# Editing a nanobody against a DUF2383 domain-containing protein

The target is a DUF2383 domain-containing protein from Bacteroidota.

Target sequence: MNNSSLAIKEIHNLILANYERMVAFEQAAFNAGTDSLTLYFEEKAAESERNIAELNDILGSVTAERFDIEKAAGKNMLGTSHLFTGQKNINTLLKHIQFLEKTVIAWYKTGMKNLKGLSLSITQLLSRHYTGLQASHIYVQNC

Starting nanobody, numbered sequentially rather than by an antibody scheme: EVQLVESGGGLVQAGGSLRLSCVASGITIEGKRMAWYRQPPGNERDWVATISNSFIYYADSVKGRFTVSRDNAKNTLYLQMNSLEPEDTATYYCWDYSGNIWGQGTLVTVSS

The predicted pose of the binder on its target:
Amino acid sequence: MNNSSLAIKEIHNLILANYERMVAFEQAAFNAGTDSLTLYFEEKAAESERNIAELNDILGSVTAERFDIEKAAGKNMLGTSHLFTGQKNINTLLKHIQFLEKTVIAWYKTGMKNLKGLSLSITQLLSRHYTGLQASHIYVQNC
Amino acid sequence: EVQLVESGGGLVQAGGSLRLSCVASGITIEGKRMAWYRQPPGNERDWVATISNSFIYYADSVKGRFTVSRDNAKNTLYLQMNSLEPEDTATYYCWDYSGNIWGQGTLVTVSS
């Protein structure tokens, strides 16, 4: 796999990871039970949406082809988004979110490792996303 | 004061169509994460669809039949409901995630 193909694959995976995280936090916001938790969880959903937009910008620099996130998510790369829709119990949602966030963090570590040396700007972007993900993971563990 | 007002509900036969509106005041809906939820009689609220800055996505039960859109100039969110089934009978609500604001709902009844 050449450097462009590797970068495309890693960026696709991170986009899908953020899409799953966005859906999960949206469901948590609906079921949060307090205004402060609702606003926090909505902000995390919005964070993932912004992460996707930034990753799409990078993807556009390496390929002209459009990535169909909704079609790819329907194939269920992480296996979690359908489990969040319809779930009413906030404690169950938070356990699923903790598991999901561990997975997303691991995928970012892999992406940073695999794309090391290809582009400083890509690696710096991934590091910034990773820092935000670690902060939310700590927060969710202490809910 | 922030307010969301749903309208367009009514009685319709199975296979029919309705378009729901959610008119917002006191906030600008452009770019905001907003959702449609529904509450079937005697049941809890269920998620129907979400529109955000970048995405529109649907519950599996309505995918292909329902379409969300928004008109930023009218500050209005829409839900186009086609091929309605009796199981779609519910009070439909719009919701603004960022303000945790719900509308009062509009009742849709689908007869067989």

All structures and outcomes described here are computed predictions, and none has been measured.

## Step 1: Arginine 33 to tyrosine and serine 52 to arginine

Changing the binder's arginine 33 to tyrosine and serine 52 to arginine gives a design that ranks far lower than the start. In CDR1, Arg33 lies against target Met22 and forms salt bridges with Glu26 and Glu49, while Ser52 in CDR2 hydrogen-bonds to that same Glu49. The variant cannot be placed reliably on the target. Losing these partners for the acidic side chains is a plausible cause, although the edits cannot be judged separately.

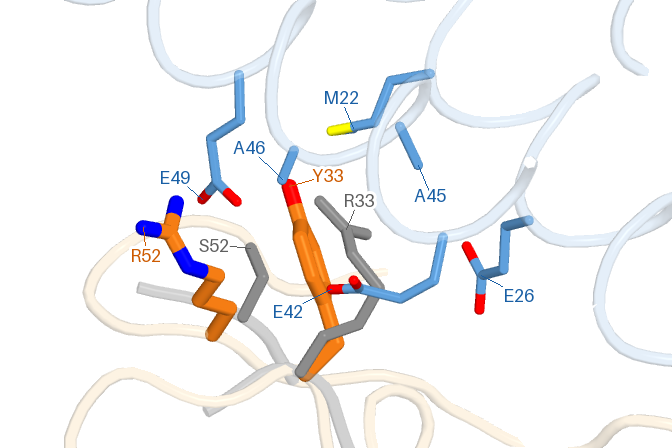
Arginine 33 to tyrosine and serine 52 to arginine, overlaid on the earlier pose, with old side chains gray, new ones orange and target residues, including Met22, Glu26 and Glu49, blue. Here and below, any dashes link polar atoms that lie close in one sampled model; the description keeps to bonds found in a majority of the models.

## Step 2: Tyrosine 57 to arginine

The edit of tyrosine 57 to arginine, in CDR2, also ranks far lower than the start. The tyrosine covers target Met22, Val23 and Glu26 and hydrogen-bonds to the glutamate. With arginine, no dependable binding arrangement emerges. A positive charge could in principle pair with Glu26, but it probably cannot replace a ring lying on the neighbouring nonpolar side chains.

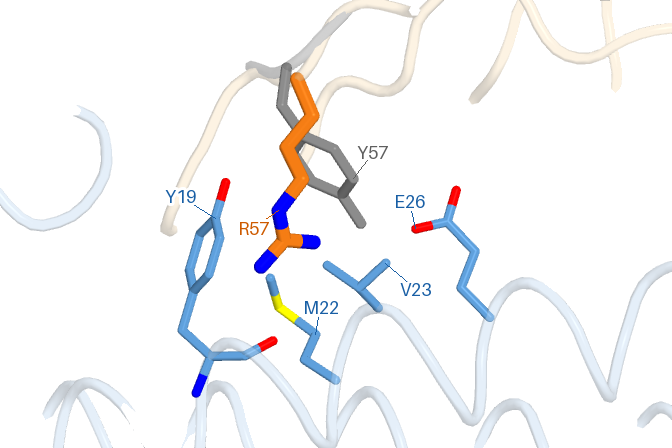
Tyrosine 57 to arginine, overlaid on the earlier pose beside target Tyr19, Met22, Val23 and Glu26.

## Step 3: Phenylalanine 55 to tryptophan

When CDR2 phenylalanine 55 goes to tryptophan, the design ranks far lower, and the start remains the running best. Phe55 sits among target Tyr19, Met22, Glu49, Ile52 and Ile69, a largely hydrophobic patch formed by helices. The variant's position on the target is uncertain, which may mean that the larger ring system does not fit.

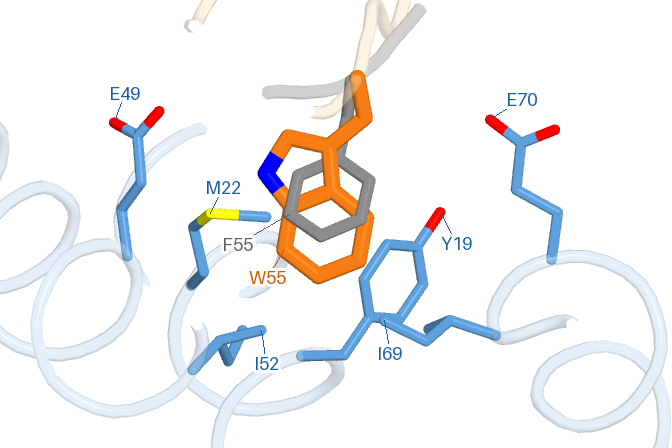
Phenylalanine 55 to tryptophan, with target Tyr19, Met22, Ile52 and Ile69.

## Step 4: Tyrosine 97 to phenylalanine

Changing tyrosine 97 to phenylalanine in CDR3 ranks higher, and this design becomes the running best. Tyr97 hydrogen-bonds to target Glu26 and rests against Glu26, Ala29 and Glu42. Phe97 stays against both glutamates but gives up the hydrogen bond and the Ala29 contact. The hydroxyl therefore appears dispensable, though the contacts do not explain the gain.

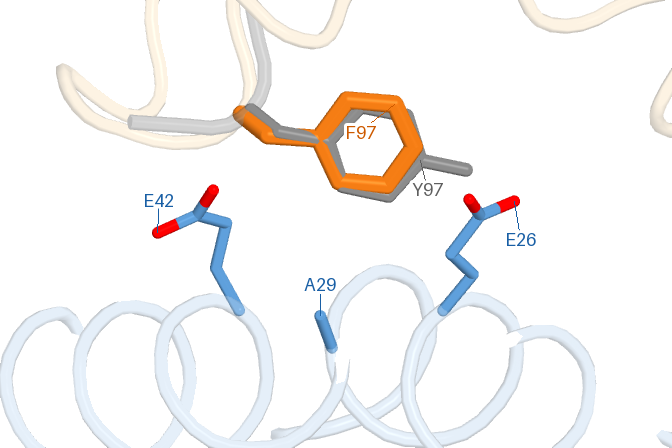
Tyrosine 97 to phenylalanine, with target Glu26, Ala29 and Glu42.

## Step 5: Serine 54 to valine and isoleucine 56 to phenylalanine

Together, the CDR2 edits serine 54 to valine and isoleucine 56 to phenylalanine rank far lower than the running best. Val54 keeps serine's packing and backbone hydrogen bond with target Glu49 but lacks its side-chain hydrogen bond. Binder position 56 only grazes target Glu70 with either residue. Elsewhere, binder Arg33 loses touch with target Ala45. These modest changes do not clearly account for so large a drop, and neither edit can be singled out.

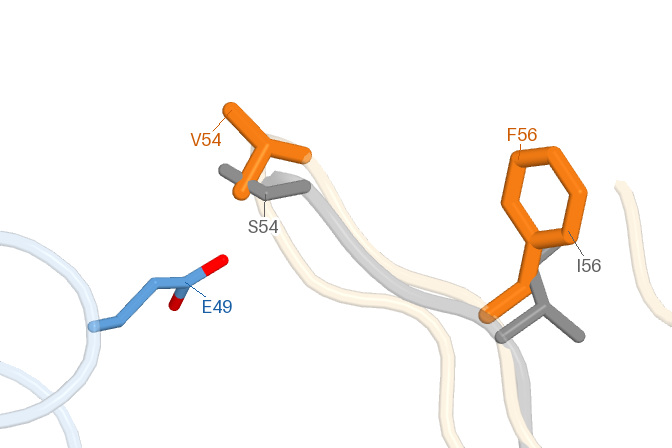
Serine 54 to valine and isoleucine 56 to phenylalanine, with target Glu49.

## Step 6: Threonine 50 to leucine

Editing threonine 50 to leucine in CDR2 leaves the design ranking far lower. Thr50 both touches target Glu26 and hydrogen-bonds to it, whereas leucine keeps only the touch. Binder Tyr57 also loses its packing against target Met22. A larger, nonpolar side chain probably deprives the carboxylate of a partner and disturbs the neighbouring ring.

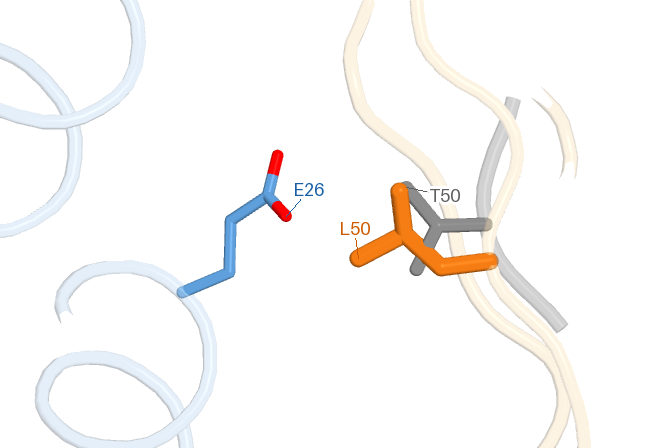
Threonine 50 to leucine, with target Glu26.

## Step 7: Tryptophan 95 to aspartate

The CDR3 edit tryptophan 95 to aspartate ranks far lower. In the running best, Trp95 lies against target Ala29, Phe30 and Thr38. Aspartate makes no consistent contact, and the binder adopts a different pose. A short, charged side chain is a poor match for this mostly nonpolar surface, and the shift suggests that the indole helps set the binder's orientation.

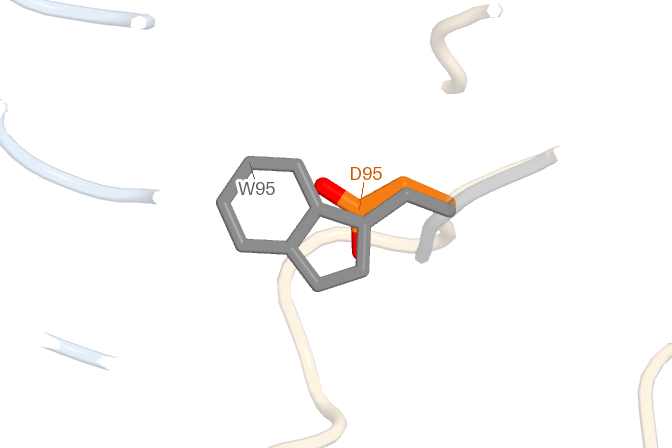
Tryptophan 95 to aspartate, with the old binder overlaid on the new pose and no target residue near enough to be drawn.

## Step 8: Arginine 33 to asparagine

With the single edit arginine 33 to asparagine, the binder ranks far lower. Arg33 in the running best forms salt bridges with target Glu26, Glu42 and Glu49, and packs against Met22, Glu26 and Ala45. The asparagine variant has no well-defined placement. Polarity alone seems insufficient here, as the short, neutral amide has neither the reach nor the charge to span the glutamates.

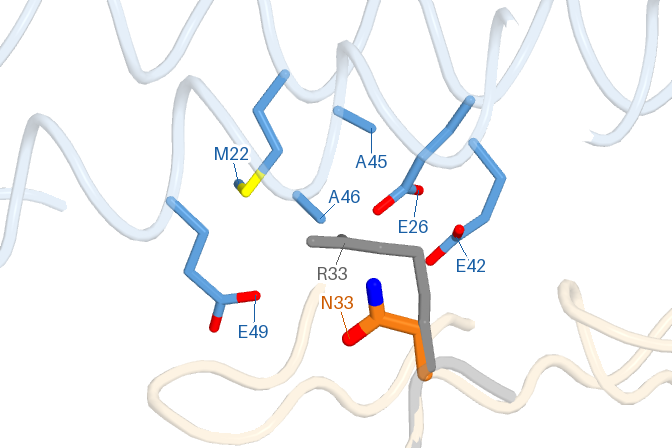
Arginine 33 to asparagine, overlaid on the earlier pose near target Met22, Glu26, Glu42 and Glu49.

## Step 9: Arginine 33 to tryptophan

Taking binder arginine 33 to tryptophan likewise ranks far lower. Tryptophan offers a broad packing surface but cannot form arginine's salt bridges to the target glutamates, and the modelled complex is again uncertain. Since neither a small nor a large neutral residue serves, the positive charge is probably central to this position.

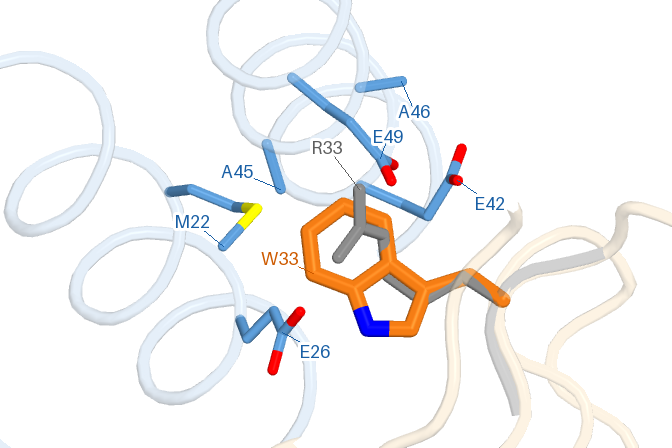
Arginine 33 to tryptophan, overlaid on the earlier pose near target Met22, Glu26, Glu42 and Glu49.

## Step 10: Phenylalanine 55 to valine and isoleucine 56 to glutamate

The design combining phenylalanine 55 to valine with isoleucine 56 to glutamate ranks far lower. The pose changes: binder position 55 leaves the hydrophobic patch, position 56 leaves target Glu70, and both new residues merely brush target Glu42. Valine may be too small for the patch, and the added negative charge may be repelled by the acidic surface, but this step cannot distinguish the two.

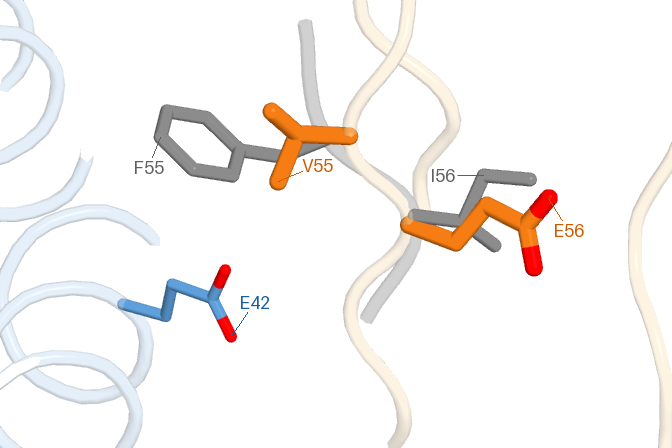
Phenylalanine 55 to valine and isoleucine 56 to glutamate near target Glu42, with the old binder overlaid on the new pose.

## Step 11: Serine 54 to leucine and isoleucine 56 to lysine

Together, serine 54 to leucine and isoleucine 56 to lysine rank higher, and both join Phe97 in the running best. Leu54 lacks serine's side-chain hydrogen bond to target Glu49, but retains the backbone bond and packing there and also reaches target Ala53. Lys56, like the isoleucine before it, has only marginal contact with target Glu70.

The gain could come from the added nonpolar contact, from a positive charge near an acidic surface, or from both. The serine's side-chain bond is evidently not required, so its loss alone is unlikely to explain step 5.

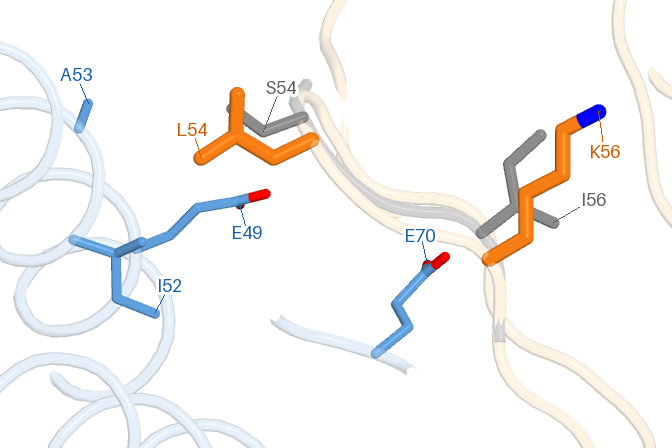
Serine 54 to leucine and isoleucine 56 to lysine, with target Glu49, Ile52, Ala53 and Glu70.

## Step 12: Phenylalanine 55 to isoleucine

Against the new running best, phenylalanine 55 to isoleucine ranks far lower. Isoleucine still meets target Tyr19, Met22 and Ile69 but misses Glu49, Ile52 and Glu70, which the ring reaches. Binder Trp95 also loses contact with target Thr38. Hydrophobicity is apparently not enough, and the patch seems to need the size and flat shape of a phenyl ring.

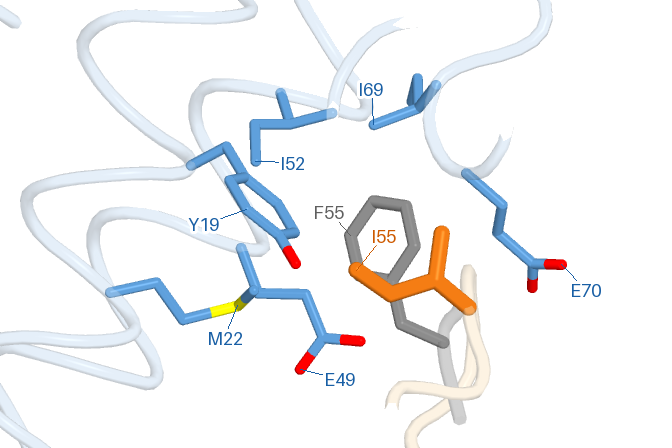
Phenylalanine 55 to isoleucine, with target Tyr19, Met22, Glu49, Ile52, Ile69 and Glu70.

## Step 13: Lysine 56 to histidine and phenylalanine 97 to tyrosine

Changing lysine 56 to histidine and phenylalanine 97 to tyrosine produces a design that ranks lower. Tyr97 regains the hydrogen bond to target Glu26 and keeps the ring's packing against Glu26 and Glu42. His56, like lysine, only skims target Glu70. No contact is lost that would explain the decline.

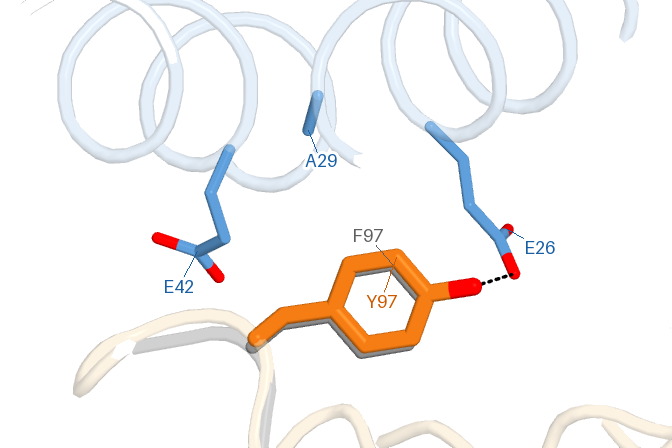
Phenylalanine 97 to tyrosine, one of this step's edits, with target Glu26, Ala29 and Glu42.

## Step 14: Phenylalanine 97 to tyrosine

On its own, phenylalanine 97 to tyrosine ranks about level with the running best, which keeps Phe97. The hydrogen bond to target Glu26 returns and the packing is unchanged. Either ring therefore serves in this background, and the advantage seen in step 4 does not recur. The comparison also points to binder His56 as the cost in step 13, perhaps because a mostly neutral histidine lacks lysine's longer-range attraction to the acidic target.

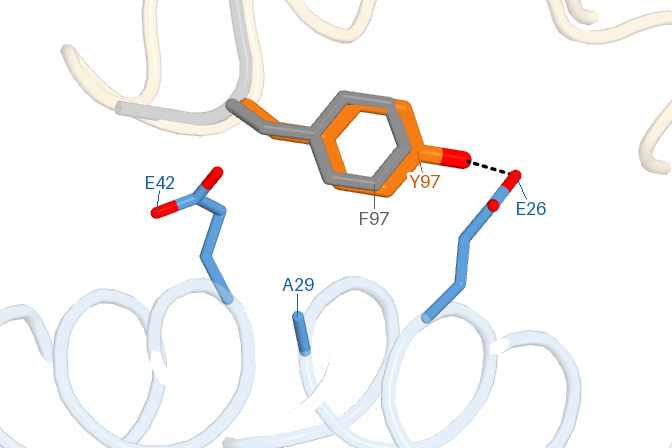
Phenylalanine 97 to tyrosine, with target Glu26, Ala29 and Glu42.

## Step 15: Asparagine 53 to glutamine and phenylalanine 55 to isoleucine

Pairing asparagine 53 to glutamine with phenylalanine 55 to isoleucine, both in CDR2, ranks far lower. Position 53 keeps its backbone hydrogen bond to target Glu49. Of the phenylalanine's target contacts, Ile55 holds only Tyr19 and Met22, and binder Trp95 again parts from target Thr38. Because isoleucine alone causes a large drop in step 12, it is probably enough to explain this one.

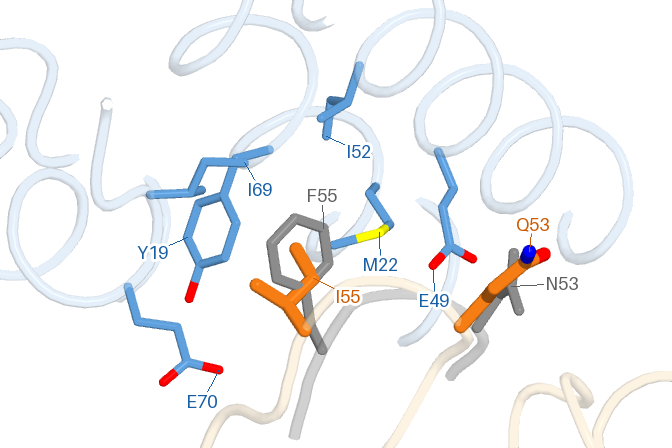
Asparagine 53 to glutamine and phenylalanine 55 to isoleucine, with target Tyr19, Met22, Glu49, Ile52 and Ile69.

## Step 16: Threonine 50 to proline and leucine 54 to asparagine

After the edits threonine 50 to proline and leucine 54 to asparagine, the binder ranks lower. Pro50 loses the hydrogen bond to target Glu26 and scarcely reaches that residue. Asn54 adds a side-chain hydrogen bond to target Glu49 but gives up Ala53.

The effects spread. Binder Arg33 gains a salt bridge to target Glu42, and binder Trp47 and Phe97 pick up target Gln27 and Ala29 respectively, while binder Tyr57 comes away from target Met22. The new contacts apparently do not offset the losses, and either edit could be responsible.

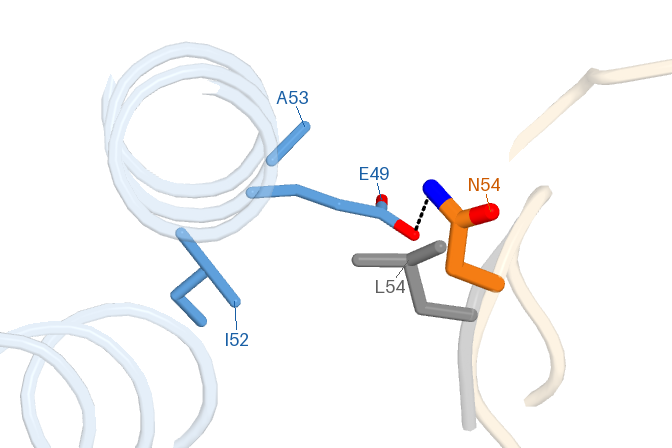
Leucine 54 to asparagine, with target Glu49, Ile52 and Ala53.

## Step 17: Arginine 33 to aspartate and threonine 50 to glycine

Combining arginine 33 to aspartate with threonine 50 to glycine ranks far lower. The edits remove the binder side chains that form salt bridges to target Glu26 and Glu49 and a hydrogen bond to Glu26, and no trustworthy pose results. Aspartate would also face like charges, a likely penalty, although its share cannot be separated from that of glycine.

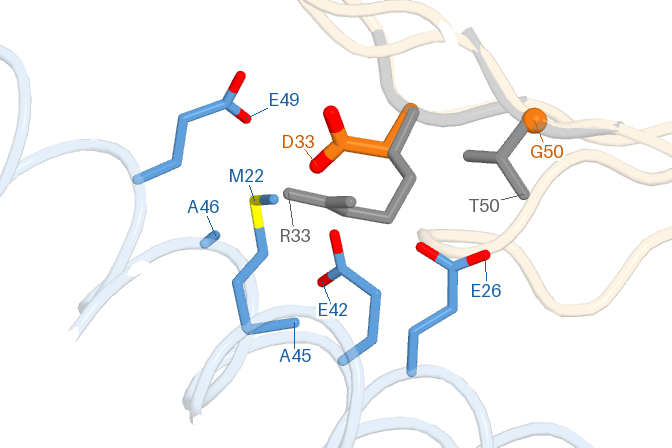
Arginine 33 to aspartate and threonine 50 to glycine, overlaid on the earlier pose near target Met22, Glu26, Glu42 and Glu49.

## The final design

The best design overall is that of step 11, carrying serine 54 to leucine, isoleucine 56 to lysine and tyrosine 97 to phenylalanine. It ranks far higher than the start, and its interface is predicted with confidence.

Final sequence: EVQLVESGGGLVQAGGSLRLSCVASGITIEGKRMAWYRQPPGNERDWVATISNLFKYYADSVKGRFTVSRDNAKNTLYLQMNSLEPEDTATYYCWDFSGNIWGQGTLVTVSS

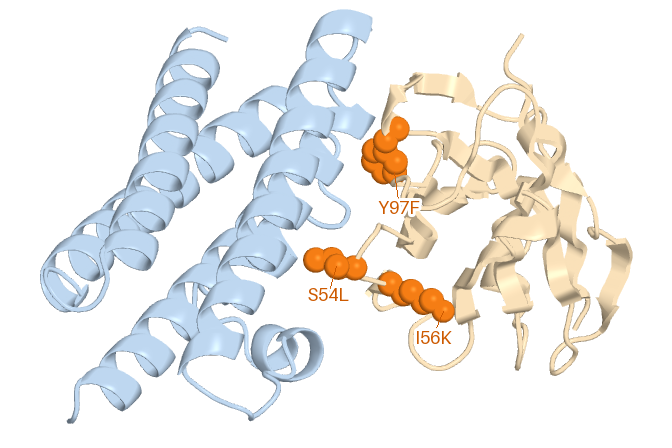
The whole final complex, with the target pale blue, the binder pale orange and the side chains that differ from the start as orange spheres.

## What this target wants from a binder

The predictions favor a binder that meets target Glu26 and Glu49 with positive charge and hydrogen bonds. In the binder, this means arginine at 33 and a small hydroxyl-bearing residue, threonine, at 50, while Ser52 and the backbone at 53 and 54 also bond to Glu49.

Around this polar centre, the predictions favor aromatic binder residues: phenylalanine at 55 for the patch of target Tyr19, Met22, Ile52 and Ile69, tyrosine at 57 over target Met22 and Val23, and tryptophan at 95 against target Phe30 and Thr38. At binder position 97, phenylalanine does at least as well as tyrosine. Leucine at 54 and lysine at 56 are favored as a pair. The binder's framework contacts with target Phe30, Thr85 and Lys88, and the bond from binder Asn100 to target Asp35, are present but untested.

For predicted binding, the edits to avoid are those that remove the charge at 33, make the side chain at 55 larger or smaller, replace the rings at 57 or 95 with charged groups, put nonpolar bulk at 50, or pair valine at 54 with phenylalanine at 56.